# A nanobody against an Arm DNA-binding domain

The nanobody covers a helical face of its target, where aromatic side chains lie among charged ones, together with a neighboring strand and loops. The target is an Arm DNA-binding domain-containing protein from an unclassified Algoriphagus, possibly just one domain of it.

Target sequence: MSSATELPLKMYRTKYVLKNPSKKTGIGKIAIEIYFSRDGKRERMYLPTGEEIPEKFWLNGVISKSYPQKGSLFRRLEEKLFELKQKLYQWEKELGFLTVDLIKTKLAE

Starting nanobody: QVQLQESGGGLVQAGGSLRLSCAASGSDFEISFMGWYRQAPGKQREFVAISGLSSRNYAGSVKGRFTISRDNAKNTVYLQMNSLEPEDTAVYYCNVVEQNVEYWGQGTQVTVSA

Structure prediction before any mutation:
């Protein structure tokens, strides 16, 4: 198979991360990480989703099959990430590039 | 690991139609997004279309001509391309997101002759 499998480069990447799990309950807050590299610099920002999950049901973005609310949580997260990706696409098209400051400005509008 | 199989590319005259398919296999989890990007010679990759479970969006240059759809039972996304123009000539890449992991297809060539 040829080298045609090389992936196209994107200016940014998104993923879910679990933040600040409570030592008492194990419950963490799910956020979307936006990571981008521009002009040799790397930047990250985190946007809250408003969703939570006990960390025992979370492995690097994978929701355990044993979590009772897996299906509904997955769908709510998917909706939030879809909306974000469409905004990022639109803003990158308008501005030619993205930065943490630009995204913060656009989200405040 | 998810494997992607793209098909449906080829050579077509301007005004013609093509339907691209991308089947995802080896998925252990529900797939969030399936979509299409393209890259013409000498240009950067550009977004074409994306489908979530119920939502869809398109690049402005293809709205009204291209339709994305997916068959969730088969983990397959389709791109119906109508009224093709020479400017649509590119390698089309399938993009699939399974939770936090993005997967990319090998690309399929679409060539639109005048």

Every structure and outcome here reflects a prediction model's reading of the interface, not a laboratory measurement. Numbering is sequential along each chain and follows no antibody scheme. Each round makes replacements in the working design, the best nanobody so far.

## The strand and the helical face

Round 1 changes N to W at position 100, in CDR3, and is expected to hurt. The binder's N100 rests against target K15, Y16 and G61 and hydrogen-bonds to the Y16 backbone. With tryptophan, the model finds no reliable placement, suggesting that a bulky ring cannot stand in for the small amide.

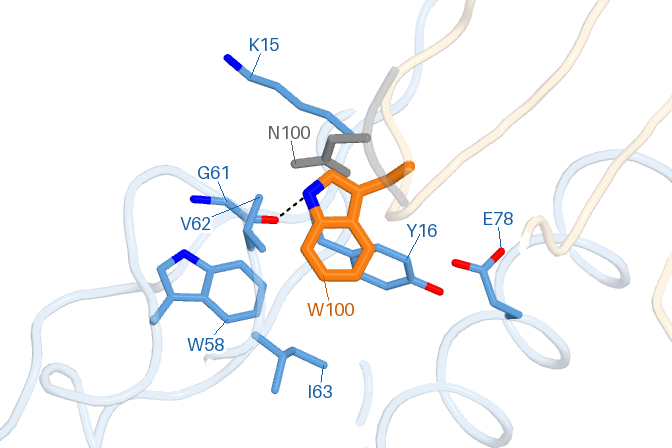
N to W at position 100, with the old side chain gray, the new one orange and target residues, including K15, Y16 and G61, blue. Here and below, any dashes link polar atoms that lie close in one sampled model; some don't hold up in repeat predictions, and the text doesn't count them.

In round 2, F to V at position 33, in CDR1, is disfavored by the calculation. The phenylalanine lies across E78, L81, F82 and K85 of the target helix. Valine probably cannot span that patch, although the variant yields no dependable structure to confirm it.

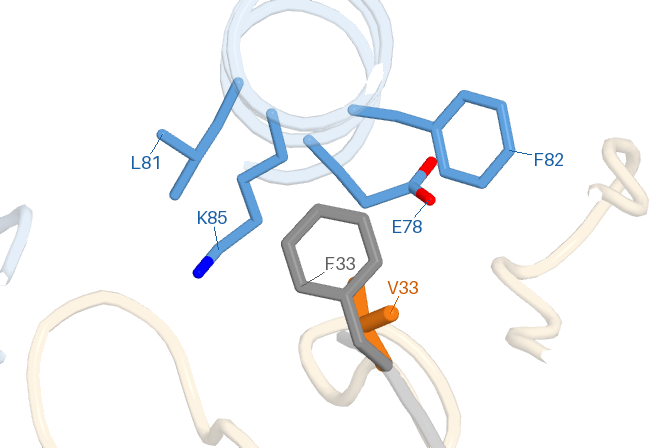
F to V at position 33, laid onto the earlier design's pose beside target E78, L81, F82 and K85.

Round 3 pairs L to I at position 53 with N to T at position 57 and is inferior by the score. In CDR2, L53 meets target R75 and E78, hydrogen-bonding to the latter through its backbone, while N57 touches target Q86. Both new side chains branch near the backbone and may fit awkwardly, but the pose is uncertain and neither can be singled out.

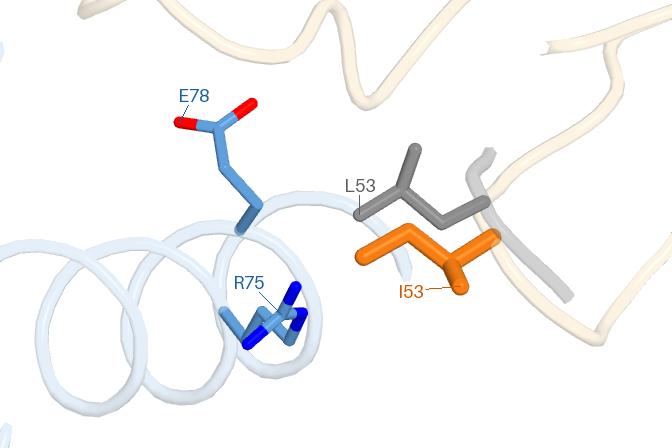
L to I at position 53, near target R75 and E78.

## CDR1 and CDR3 beside the helix

Round 4, S to G at position 32, is expected to help and gives the new working design. Both serine and glycine only graze target F74 and E78. Elsewhere, binder N57 gains a hydrogen bond to target Q86, while binder R45 leaves target L9 and binder E102 loses its salt bridge to target K85. These contacts do not explain the gain; glycine may let CDR1 bend more comfortably.

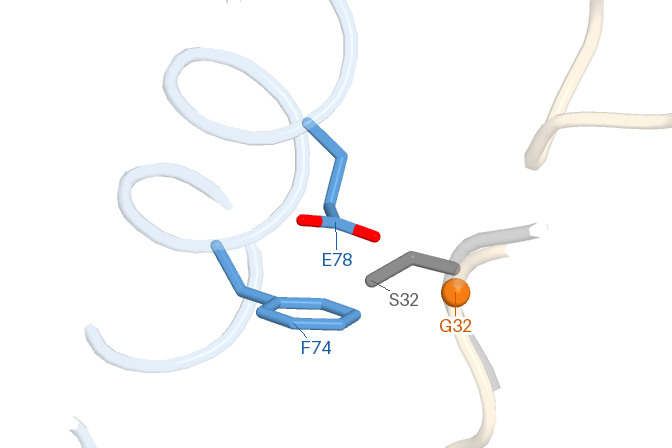
S to G at position 32, near target F74 and E78.

Round 5 combines Q to S at position 99 with E to Q at position 102, and the model rates it far less likely to bind. In the working design, Q99 leans on target V62 and E102 now forms a salt bridge with target K10. The variant has no settled pose. Removing the charge is a plausible cause, but its effect cannot be separated from that of the serine.

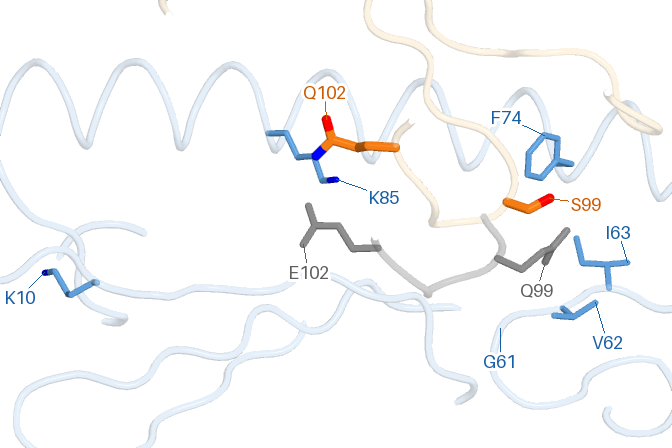
Q to S at position 99 and E to Q at position 102, with target K10, V62 and K85.

In round 6, F to R at position 33 with Q to L at position 99 is strongly disfavored by the calculation. The ring covering target L81 and F82 gives way to a flexible, charged chain, and the amide beside target V62 becomes hydrophobic. No trustworthy complex emerges. Round 2 casts suspicion on losing the ring, though either replacement could contribute.

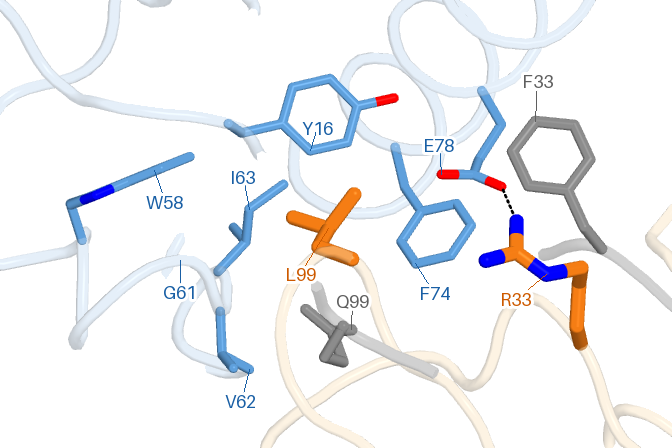
Q to L at position 99 and F to R at position 33, with target V62, F74 and E78.

Round 7 tries G to P at position 32, which is expected to hurt badly. Glycine hardly touches target F74 and E78, so there is little contact to lose, yet the variant cannot be placed reliably. Proline's ring may forbid a backbone shape that CDR1 needs.

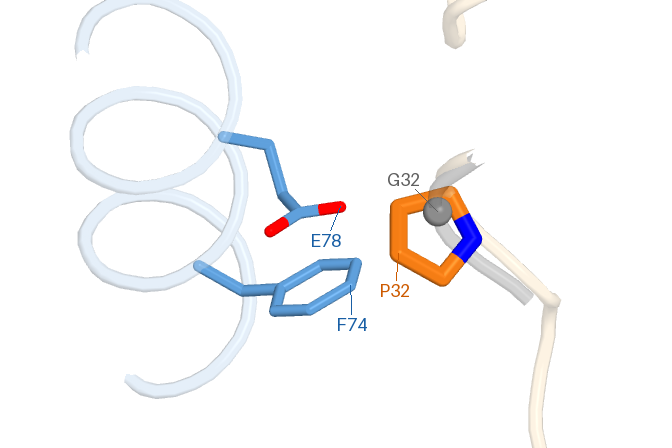
G to P at position 32, laid onto the earlier design's pose beside target F74 and E78.

G to V at position 32, in round 8, is far inferior by the score. Instead of improving on glycine's faint contact with target F74 and E78, valine leaves the pose undetermined. Since serine, proline and valine all trail glycine, this position seems to need flexibility or minimal bulk.

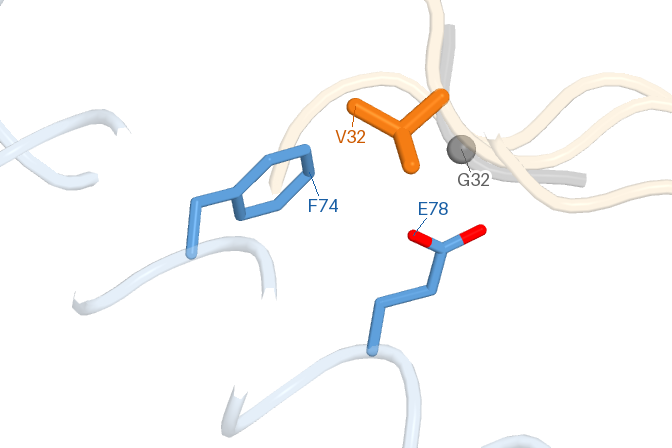
G to V at position 32, near target F74 and E78.

## CDR2 along the helix

Round 9 makes S to G at position 55 and Y to V at position 58, a pair favored by the calculation and carried forward. Serine's packing against target F82 dwindles to a light touch, and neither residue at position 58 holds a steady contact. Binder I50 also stops packing against F82, while binder Y37 and R45 lose hydrogen bonds to target K10 and the P8 backbone, respectively. The contacts leave the gain unexplained, and neither replacement can claim it alone.

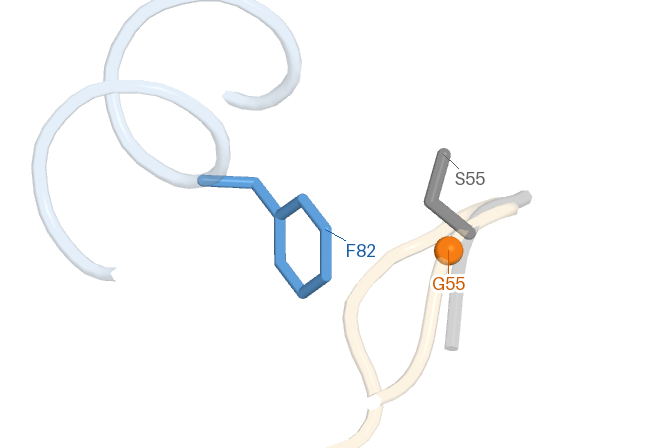
S to G at position 55, beside target F82.

With L to F at position 53 and N to G at position 100, round 10 is much less likely to bind, by the model. Binder L53 sits against target F74, R75 and E78, and binder N100 bonds to the backbone of target Y16. The variant lacks a credible pose. The ring may crowd the helix, the missing amide may release the strand, or both.

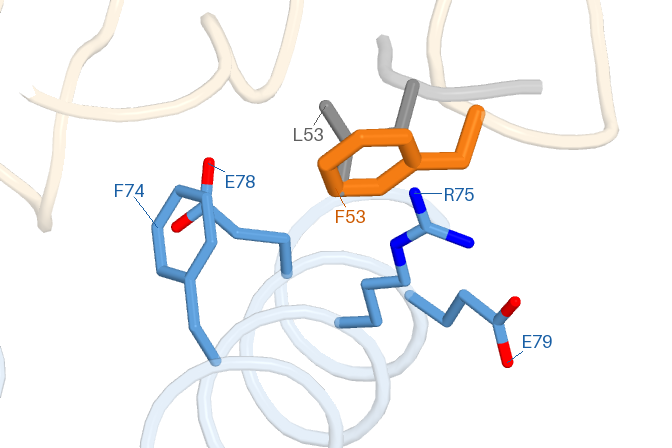
L to F at position 53, with target F74, R75, E78 and E79.

Round 11, G to Q at position 52, is expected to hurt greatly. Glycine just brushes target F82, and with glutamine no convincing arrangement is found. A long polar side chain may lack room this close to the helix.

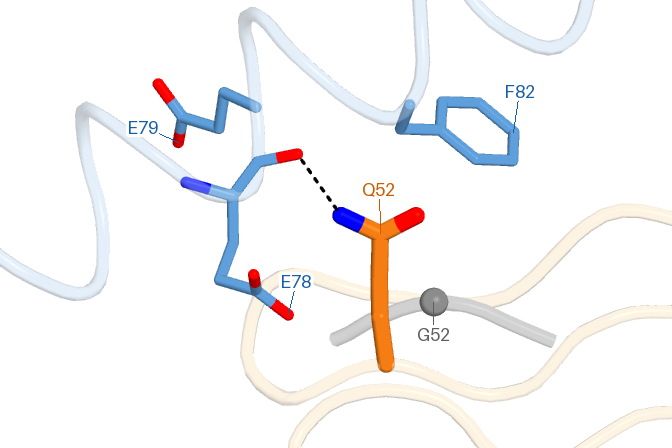
G to Q at position 52, with target E78, E79 and F82.

## The target loop and the adjoining helix

In round 12, Q to G at position 99 is superior by the score and joins the working design. Glutamine lies against target V62 and F74, whereas glycine only skims target N60, G61 and V62. Next door, binder N100 gains hydrogen bonds to target N60, including a backbone-to-backbone link, and binder E30 forms a salt bridge with target K70. Binder F29, F33 and N100 give up packing against target K65, E78 and G61, respectively. Removing the side chain plausibly lets CDR3 settle against the target loop, trading packing for polar bonds.

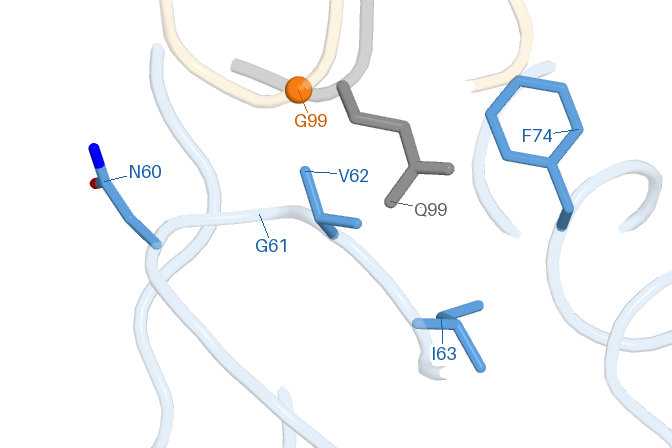
Q to G at position 99, with target N60, G61, V62 and F74.

Round 13 applies F to V at position 33 to this newer design, and the calculation strongly disfavors it. Phenylalanine covers target L81, F82 and K85; valine keeps only L81, adding a backbone hydrogen bond to target E78. Binder I50 takes up contact with F82 and K85, but the salt bridge to target K70 and the backbone link to target N60 disappear. As in round 2, the broad ring appears hard to replace.

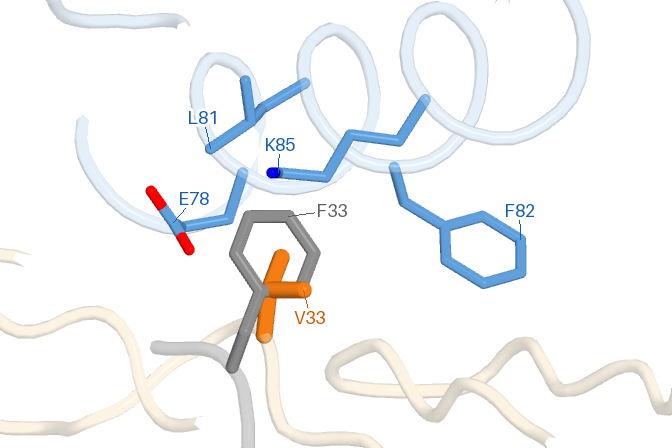
F to V at position 33, with target E78, L81, F82 and K85.

I to K at position 50 leaves round 14 far inferior by the score. Isoleucine makes only glancing contact with target F82 and K85, and the lysine variant has no reliable pose. A positive charge may be repelled by the target's nearby K85 and K10.

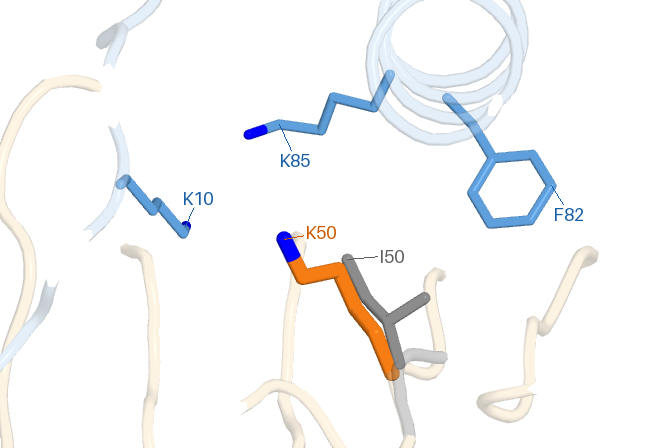
I to K at position 50, laid onto the earlier design's pose beside target K10, F82 and K85.

Round 15 joins F to D at position 29 with G to L at position 52 and is expected to hurt. Position 29 exchanges packing against target V62 for a salt bridge with target K70, which binder E30 loses. Leucine reaches target E78, E79 and F82, where glycine scarcely touches. The pose shifts, adding contacts from binder F33, F47 and I50 to the helix, but parting binder L53 from E78 and breaking the backbone link to target N60. The new contacts apparently do not repay the displaced ones.

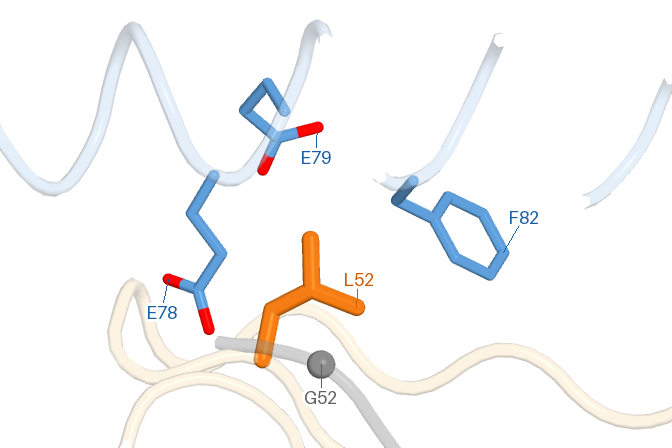
G to L at position 52, with target E78, E79 and F82.

In round 16, G to E at position 99 makes binding far less likely, by the model. Glutamate presses on target V62, which glycine only skims, and binder F33 regains target E78. However, the hydrogen bonds to target N60 and the salt bridge to target K70 gained in round 12 are lost. This reversal supports the inference that a long side chain here keeps CDR3 from settling.

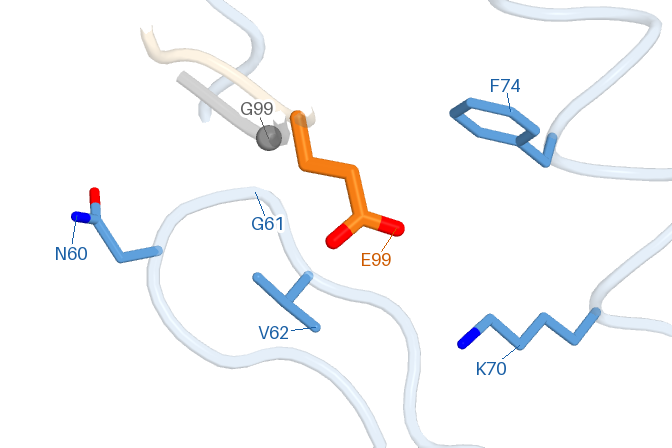
G to E at position 99, with target N60, V62 and K70.

Round 17 brings E to M at position 30 and N to F at position 100, and is heavily disfavored by the calculation. Binder E30 pairs with target K70 and touches F74, while binder N100 hydrogen-bonds to target Y16 and N60. Neither hydrophobic side chain can supply those polar bonds, which may be why no dependable pose appears.

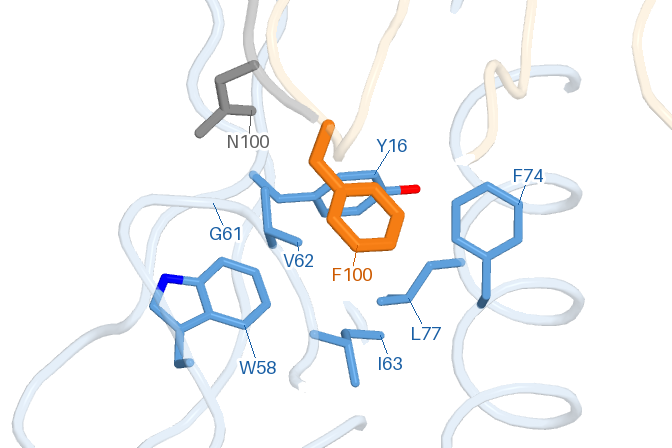
N to F at position 100, with target Y16, W58, G61 and V62.

## The interface as a whole

The best design comes from round 12 and carries S to G at positions 32 and 55, Y to V at position 58, and Q to G at position 99. It is far superior to the start by the score, and its interface is predicted with moderate confidence.

Final nanobody: QVQLQESGGGLVQAGGSLRLSCAASGSDFEIGFMGWYRQAPGKQREFVAISGLSGRNVAGSVKGRFTISRDNAKNTVYLQMNSLEPEDTAVYYCNVVEGNVEYWGQGTQVTVSA

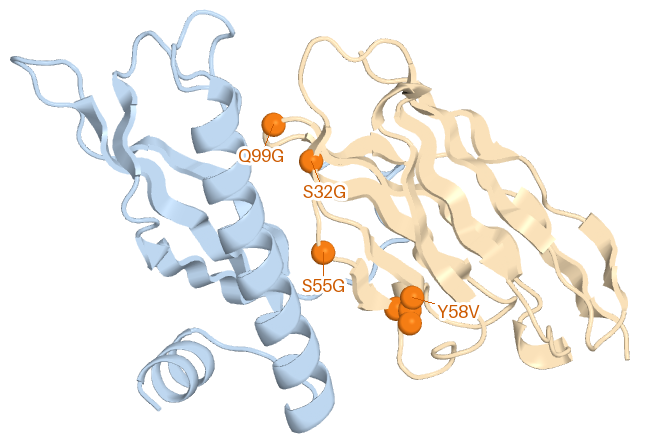
The whole final complex, with the target pale blue, the binder pale orange and side chains that differ from the start as orange spheres.

The predictions favor a binder with an aromatic ring at position 33, covering target L81, F82 and K85, and a small amide at position 100, bonding to target Y16 and N60. The favored design also keeps L53 against the helix and acidic E30 and E102 opposite target K70 and K10, though these positions are tested only in combinations. Its framework residues Y37, R45, F47 and Y93 add contacts whose importance is untested.

Around these contacts, the predictions prefer glycine at binder positions 32, 52 and 99, with G55 and V58 supported only as a pair. They disfavor shrinking the ring at position 33, placing a large aromatic at position 100, putting lysine at position 50, and filling glycine positions merely to touch more of the target.